The target, a cytoplasmic protein from Acidobacteriota (possibly just one domain of it): MIRNADTAKHVSDLMHDIFRRIDESTQLVKKTCSAEEFAAYNKAIGRVLGAVVMDVMEPLYDQNPTLKPDNWD

The starting design, an 82-residue minibinder: MVELEEIAKFIVKAFKKVPSKESAKNVVLEYLKYRIPALSGEMLDEIEKLLDKNWDEVYELVMKEDNKTAEAIAKYLKEKLQ

A model of the two together, with the target as the first chain:
């Protein structure tokens, strides 16, 4: 995975920001779209959020333990 | 080999990473697939059904954030899967 510590930190910061923004989009769809549209979006975007955490952030922190957020474990 | 307590620990861990109640359920399911590759598709389907029907109760257990949260979730799953 990423071995450059400065790059790993940038990617970590980016992943947290992406997660937050995607979660905001889920809230927007809930507030402004039909229940059917929200259910479909929420299921699909949940897979995306899960992939961000599992496929990017977890391996990143395994390689760069000092970047791990305080409440991560 | 998959134990309900291990599943419950990962449910708690996955939930702490998610900022909203609605998103947490689906992230939990993806987290379980990743962290427990031996988890059978049938068991995962049963967990999904339980979470779909009981998400409010599971969410409340996680929000207590005490030493017994994973144990309470494991007990809850055991009761519902019987």
């Amino acid at each position: 995975m990423i071995r450059n510590a400065d790059t790993a930190k940038h990617v970590s910061d980016l992943m947290h920001d992406i997660f937050r923004r995607i979660d905001e989009s889920t809230q927007l769809v809930k507030k402004t779209c039909s229940a059917e549209e929200f259910a479909a979006y929420n299921k699909a975007i949940g897979r995306v959020l899960g992939a961000v955490v599992m496929d990017v952030m977890e391996p990143l922190y395994d390689q760069n333990p000092t970047l791990k957020p305080d409440n991560w474990d | 080999m998959v134990e309900l307590e291990e599943i419950a620990k990962f449910i708690v861990k996955a939930f702490k990473k998610v900022p909203s109640k609605e998103s947490a359920k689906n992230v939990v399911l993806e987290y379980l697939k990743y962290r427990i590759p031996a988890l059978s598709g049938e068991m995962l389907d049963e967990i999904e059904k339980l979470l779909d029907k009981n998400w409010d109760e599971v969410y409340e257990l996680v929000m207590k954030e005490d030493n017994k949260t994973a144990e309470a979730i494991a007990k809850y799953l055991k009761e519902k899967l019987q």

The site is mostly helical. The target offers a greasy surface made of F19, L49, V53 and M54, bordered by charged residues such as D23, R47, D55 and E58, with W72 and D73 on a nearby loop. The binder meets it with the end of its first helix, a short loop and its second helix.

Everything here is computed rather than measured: the structures are models, and each change in binding reflects how a structure predictor rates the interface. Every mutant is built on, and compared with, the best design so far, which we call the incumbent.

## Mutant 1: N26Y and Y34R

Both edits sit on the binder's second helix. N26 hydrogen-bonds to the backbone of the target's N42 and lies against G46, while Y34 rests on the target's M54. According to the prediction, N26Y and Y34R make the binder better at holding the target, and this mutant becomes the incumbent.

Y26 now lies against the target's N42 and K43. R34 keeps the M54 contact and adds a salt bridge to the target's D55. Arginine plausibly suits this spot because its stalk can cover methionine while its tip reaches an acid, though either edit could be responsible.

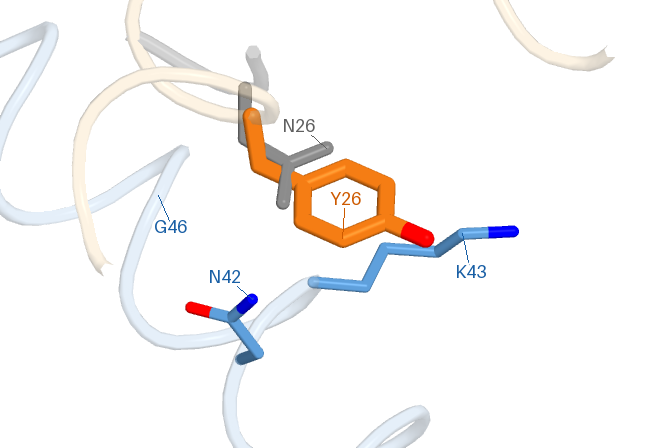
N26Y beside the target's N42, K43 and G46, with the old side chain in gray, the new one in orange and target residues in blue. The close-ups each come from a single predicted structure, whose polar contacts are dashed; a bond that most other predictions lack is treated as absent in the text.

## Mutant 2: K17R and N67D

K17, ending the binder's first helix, touches the target's V53 and W72 and pairs with E58. The binder's N67 is in a loop with no lasting target contact. The prediction classes K17R with N67D as affinity-enhancing, and both are carried forward.

R17 bridges the target's E58 and D73 and hydrogen-bonds to the W72 backbone. Arginine's broad, charged head can serve several partners at once, which makes it the likelier contributor, since D67 stays clear of the target.

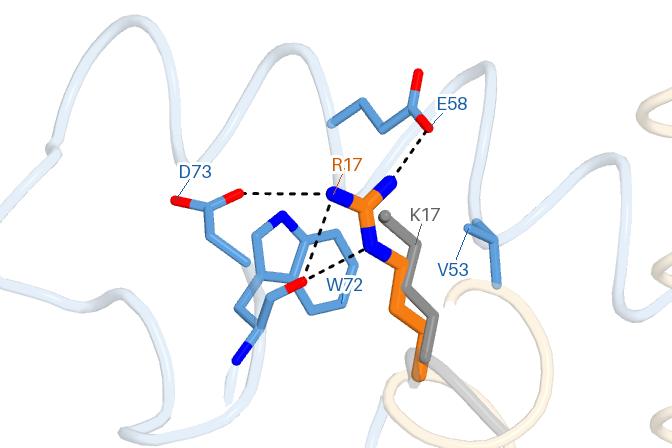
K17R with the target's V53, E58, W72 and D73.

## Mutant 3: V27Y and R35W

The binder's V27 sits against the target's L49 and G50, and its R35 touches M54 and pairs with E58. Once V27Y and R35W are made, the modelled interaction is badly undermined.

Y27 extends to the target's V53, and W35 lies on M54 and E58 but cannot form a salt bridge. The binder's R17 also loses its link to D73. The bulky rings apparently do not repay the lost charge pairing.

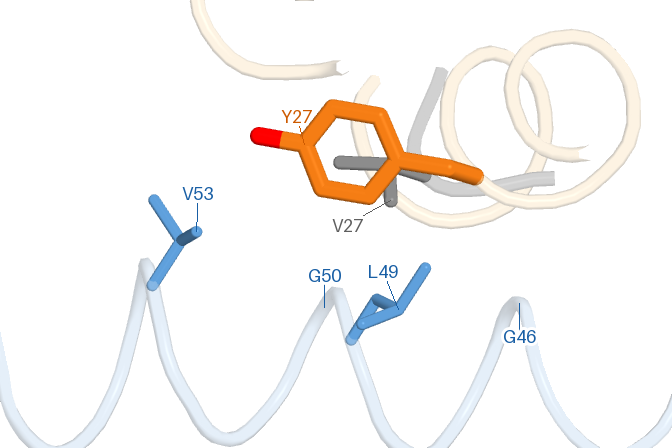
V27Y with the target's G46, L49, G50 and V53.

## Mutant 4: E22S and Y26V

E22, at the start of the binder's second helix, touches the target's T26 and F38 and forms a salt bridge with K30. The binder's Y26 covers the target's N42, K43 and G46. The predicted effect of E22S and Y26V on binding is about neutral, so the incumbent stays.

S22 only grazes the target's D23 and Q27, while V26 still reaches N42 and G46. Either the large side chains are dispensable, or fresh contacts from the binder's P19 and S23 compensate.

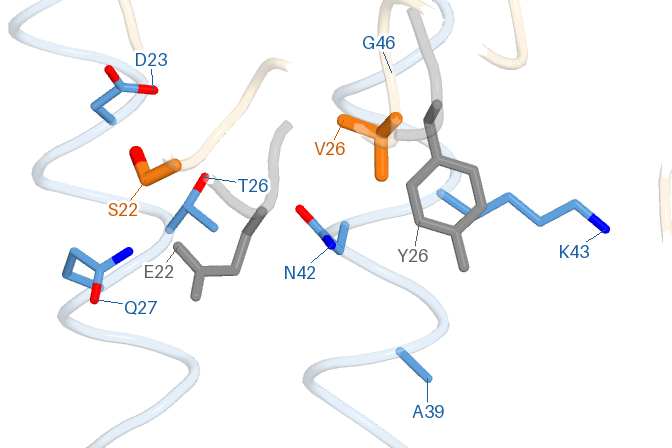
E22S and Y26V near the target's D23, T26, Q27, N42 and G46.

## Mutant 5: S23R, Y26R and E30K

These edits run along the binder's second helix. S23 just brushes the target around I45 and L49, Y26 covers its N42, K43 and G46, and E30 lies against its R47. The model expects S23R, Y26R and E30K to make the binder far worse at holding the target.

It finds no convincing way to dock this mutant, so there are no new contacts to read. Repulsion is a reasonable guess, since the edits add positive charge opposite the target's K43 and R47.

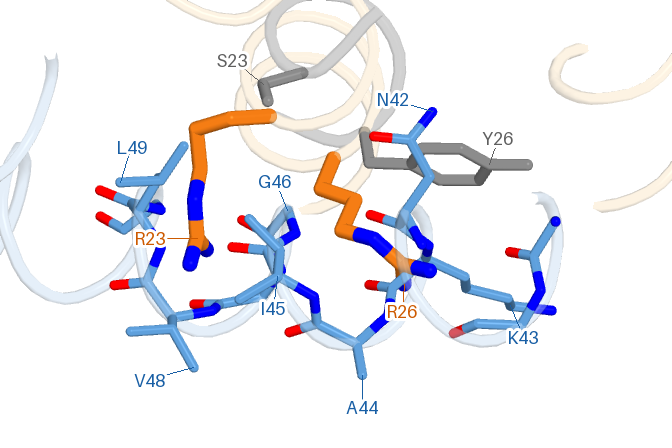
Y26R and S23R laid onto the earlier design's pose, with the target's N42, K43, G46, R47 and L49.

## Mutant 6: S20Y and Y31I

The binder's loop residue S20 hydrogen-bonds to the target's D23. Its Y31 lies on the target's M54 and hydrogen-bonds to E58. S20Y with Y31I comes out as affinity-reducing in the prediction.

Y20 spreads over the target's F19, R20 and D23, and I31 touches V53 and M54, but neither keeps its predecessor's hydrogen bond. Those acids may need well-placed hydroxyls more than extra greasy contact nearby.

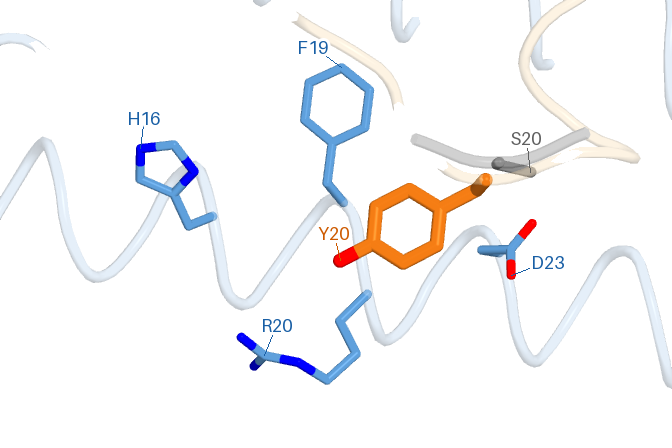
S20Y with the target's H16, F19, R20 and D23.

## Mutant 7: V18E and E30D

V18, in the binder's loop, rests on the target's F19, and the binder's E30 lies against the target's R47. With V18E and E30D in place, the predicted interaction is severely weakened.

No reliable bound arrangement emerges. Pressing a charge against phenylalanine is probably costly, and the shorter aspartate may fit R47 less well, but the two effects cannot be separated.

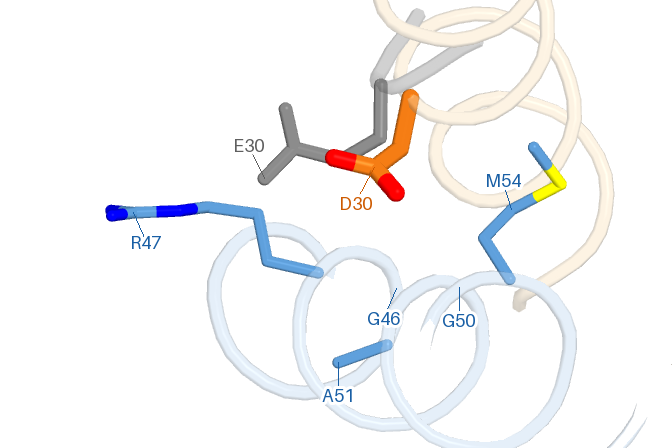
E30D with the target's G46, R47, G50 and M54.

## Mutant 8: E22P and Y31D

The binder's E22 meets the target's T26, K30 and F38, while its Y31 meets M54 and E58. Judged against the incumbent, E22P and Y31D bring a large reduction in computed binding.

P22 retains only the target's T26. D31 still touches M54, but puts a negative charge beside the target's E58, where tyrosine offered a hydrogen bond. That repulsion is a likely culprit.

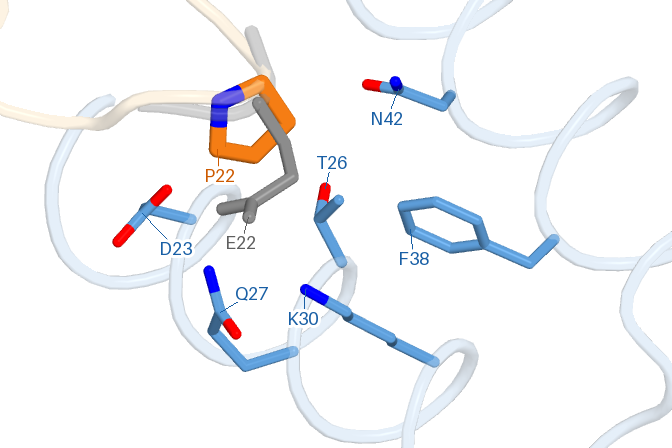
E22P with the target's D23, T26, K30, F38 and N42.

## Mutant 9: Y26H and R34Y

The binder's Y26 covers the target's N42, K43 and G46, and its R34 touches M54 and pairs with D55. According to the prediction, Y26H and R34Y leave the binder much worse at holding the target.

H26 reaches the same neighbors as tyrosine did. Y34, the starting residue, keeps M54 but gives up the D55 salt bridge, and the binder's R35 loses its bridge to E58 as well. This points toward arginine at 34, without clearing the histidine.

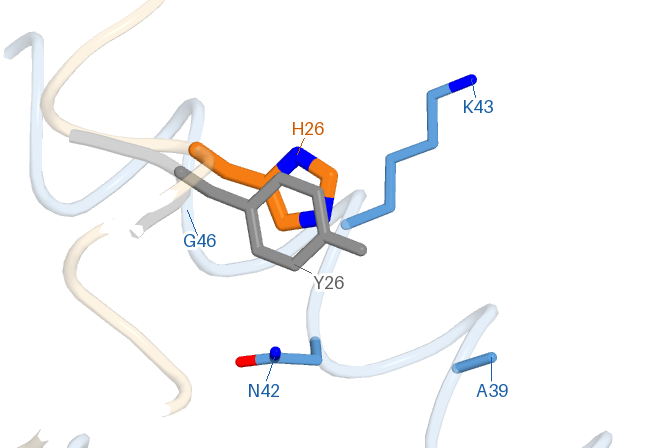
Y26H with the target's A39, N42, K43 and G46.

## Mutant 10: F15I, S23L and Y26V

F15, in the binder's first helix, makes no regular target contact. The binder's S23 hardly reaches the target near I45 and L49, and its Y26 lies over N42, K43 and G46. The model puts F15I, S23L and Y26V in the affinity-enhancing class, and we have a new incumbent.

L23 nestles among the target's F19, I22, D23 and L49, seemingly filling a mostly hydrophobic hollow that serine left open. V26 keeps N42 and G46, and I15 stays off the interface. Leucine is the most appealing explanation, although it is not tested alone.

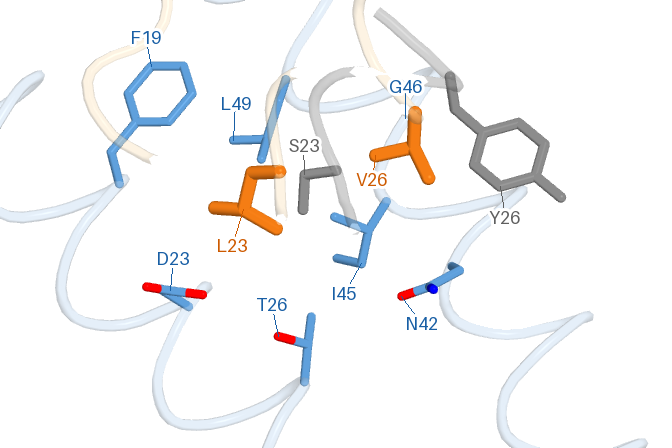
S23L and Y26V with the target's F19, D23, N42, G46 and L49.

## Mutant 11: E22S and I36L

In this incumbent, the binder's E22 sits close to the target's D23, acid against acid. The binder's loop residue I36 has no persistent target contact. Once E22S and I36L are made, the modelled interaction is strengthened, and both edits are kept.

S22 hydrogen-bonds to D23, while L36 remains away from the target. Context probably explains the contrast with mutant 4: there, E22S removed a salt bridge to the target's K30, whereas here it replaces a repulsion with an attraction.

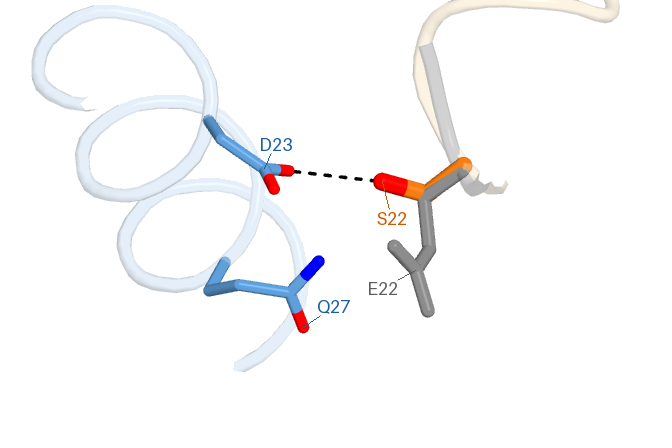
E22S with the target's D23 and Q27.

## Mutant 12: K9E and D66G

Neither K9, in the binder's first helix, nor D66, in one of its loops, regularly touches the target. The expected effect of K9E and D66G on binding is roughly neutral, and the incumbent is unchanged.

The replacements do not engage the target either, which is presumably why even a charge reversal passes unnoticed.

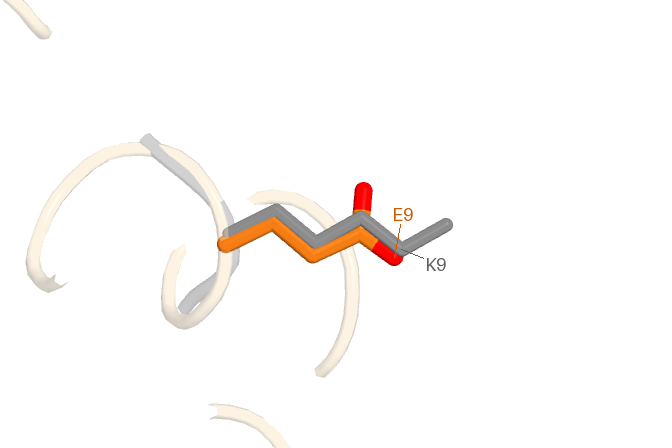
K9E, with no target residue close enough to be drawn.

## Mutant 13: R17Q, E30Q and Y31H

The binder's R17 holds the target's E58, W72 and D73. Its E30 lies against G46 and R47, and its Y31 against M54 and E58. The prediction has R17Q, E30Q and Y31H making the binder far worse at holding the target.

The binder settles in a different position. Q17 hydrogen-bonds to the target's H16, Q30 touches K43 and R47, and H31 turns to the R47 backbone. The binder's K13 picks up E58, but its L23 leaves F19 and I22. The lost charges and hydroxyl may have been keeping the helices in register.

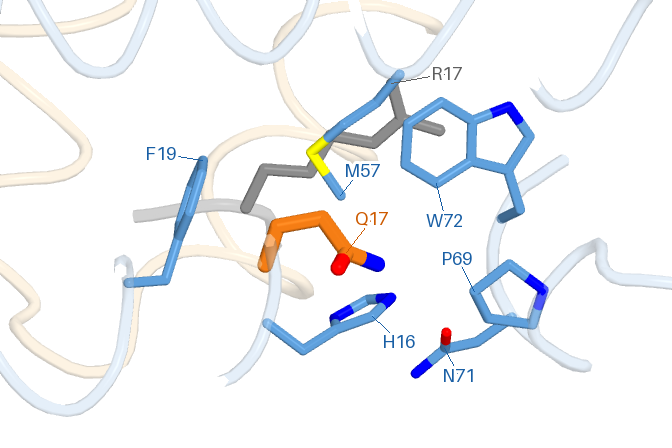
R17Q, with the old binder laid onto the new pose, near the target's H16, F19, M57 and W72.

## Mutant 14: E30K and Y31F

The binder's E30 neighbors the target's G46 and R47, while its Y31 covers M54 and hydrogen-bonds to E58. E30K with Y31F is predicted to be strongly affinity-reducing.

The model cannot place this binder with any certainty. Lysine would face the positive R47, and phenylalanine lacks the hydroxyl that served E58, so either could hurt. E30K is also shared with mutant 5, which ends the same way.

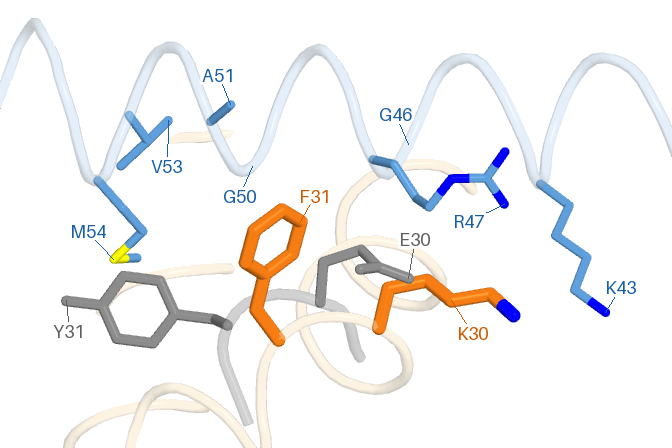
Y31F and E30K with the target's G46, R47, G50 and M54.

## Mutant 15: R17Y and R35F

Both binder arginines pair with the target's E58. R17 also reaches W72 and D73, and R35 touches M54. After R17Y and R35F, the computed interaction is deeply undermined.

Again no trustworthy complex appears. Aromatic rings could cover tryptophan or methionine, but they offer no charge to the target's acids, which is the probable problem.

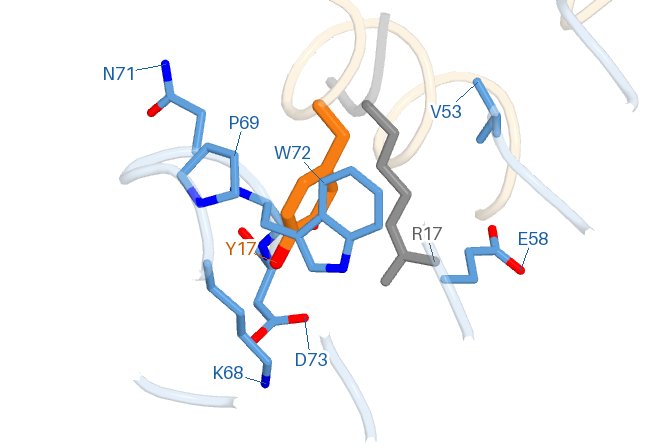
R17Y laid onto the earlier design's pose, with the target's V53, E58, W72 and D73.

## Mutant 16: V18F and L23I

The binder's V18 and L23 both touch the target's F19, and L23 also meets I22, D23 and L49. Relative to the incumbent, V18F and L23I cause a large drop in predicted binding.

F18 adds the target's V53, but I23 no longer reaches I22. The binder's S22 loses its bond to D23, and its R17 lets go of D73. Both edits are hydrophobic, so shape seems to matter: a larger ring or an earlier branch may spoil the fit.

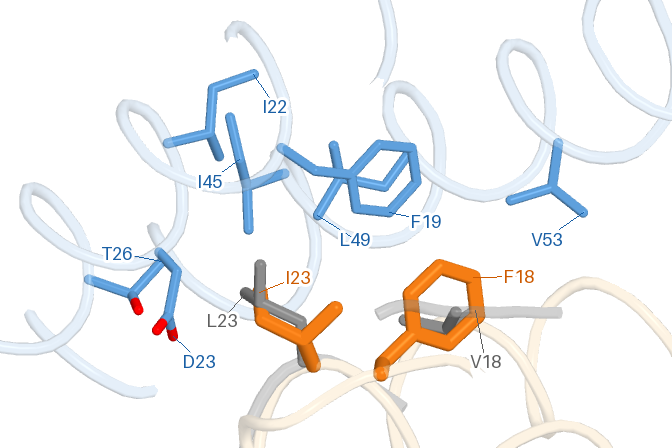
L23I and V18F with the target's F19, I22, D23, L49 and V53.

## Mutant 17: R17I and R34E

The binder's R17 pairs with the target's E58 and D73, and its R34 with D55. According to the model, R17I and R34E make the binder far worse at holding the target.

The binder slides to a new position, with I17 against the target's H16, F19 and M57, and E34 paired with R47. As in mutant 13, the binder's L23 comes away from F19 and I22. The new salt bridge apparently cannot make up for the displaced interface.

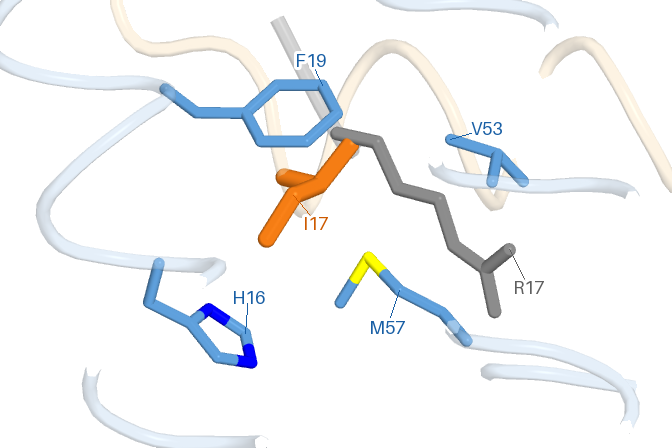
R17I, with the old binder laid onto the new pose, near the target's H16, F19, V53 and M57.

## Mutant 18: L23A and R35M

The binder's L23 occupies the hollow by the target's F19, I22 and L49, and its R35 touches M54 and pairs with E58. The prediction classes L23A with R35M as sharply affinity-reducing.

A23 only skims L49, and M35 keeps M54 without the salt bridge. The cost likely comes from the emptied hollow, the missing charge or both.

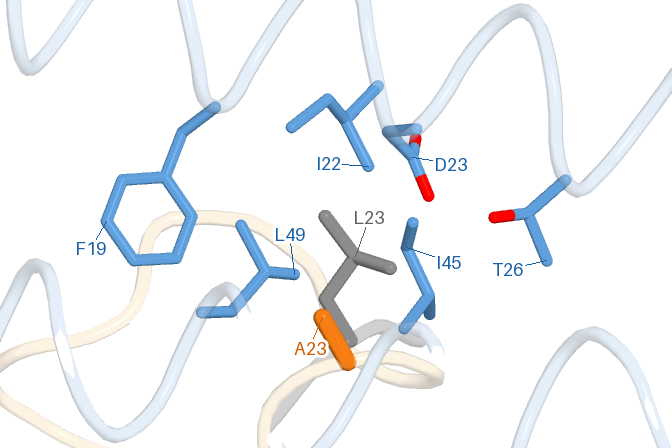
L23A with the target's F19, I22, I45 and L49.

## Mutant 19: P19M and M63L

The binder's loop residue P19 rests on the target's H16 and F19, while M63, in its third helix, grazes N71. Once P19M and M63L are made, the predicted interaction is weakened.

M19 keeps H16 but loses F19, and L63 has no lasting target contact. Proline's rigid ring may help shape the loop against the target, though the contacts alone do not settle this.

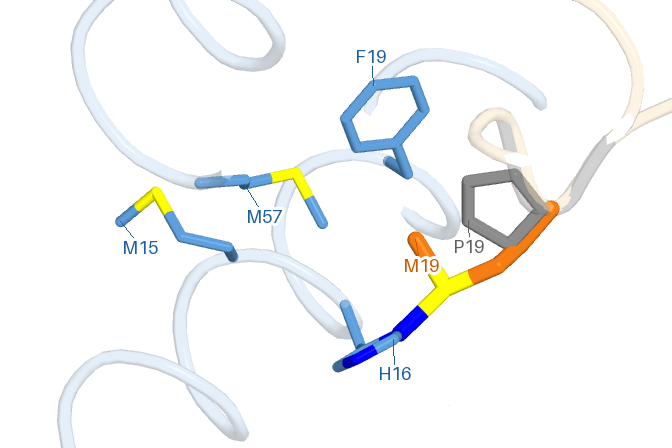
P19M with the target's M15, H16, F19 and M57.

## What this target wants

The best design is mutant 11, which carries F15I, K17R, E22S, S23L, N26V, Y34R, I36L and N67D. It is predicted to bind far better than the start, with a confidently modelled interface.

Its sequence: MVELEEIAKFIVKAIKRVPSKSLAKVVVLEYLKRRLPALSGEMLDEIEKLLDKNWDEVYELVMKEDDKTAEAIAKYLKEKLQ

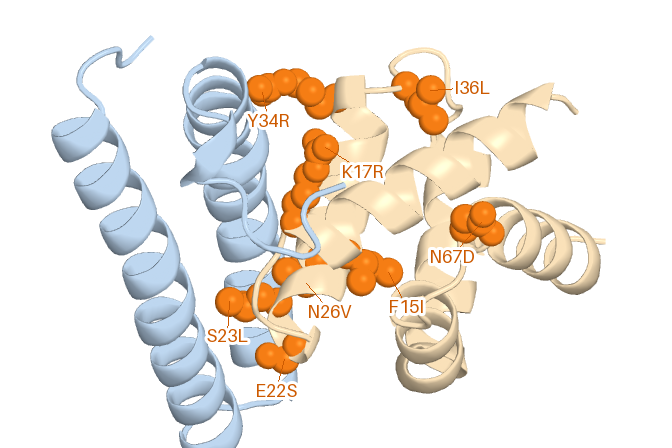
The final complex, with the target in pale blue, the binder in pale orange and side chains that differ from the start as orange spheres.

Because the edits come in groups, the lessons for single positions are inferences. The predictions favor arginines at binder positions 17, 34 and 35, facing the target's acidic D55, E58 and D73. Tyrosine at 31 completes that patch by covering the target's M54 and hydrogen-bonding to E58.

Along the greasy surface, they favor a close fit: the binder's V18 and P19 on the target's F19, leucine at 23 between F19, I22 and L49, and valine at 27 on L49. Small hydroxyl side chains at binder positions 20 and 22 suit the target's D23. Position 26 accepts valine or tyrosine, and position 30 does best as glutamate beside the target's R47.

The predictions discourage positive charge opposite the target's K43 and R47, acids close to its D23 or E58, and a charge against its F19. They also disfavor replacing the binder's interface arginines, or putting bulky rings where its S20, V18 and V27 already fit.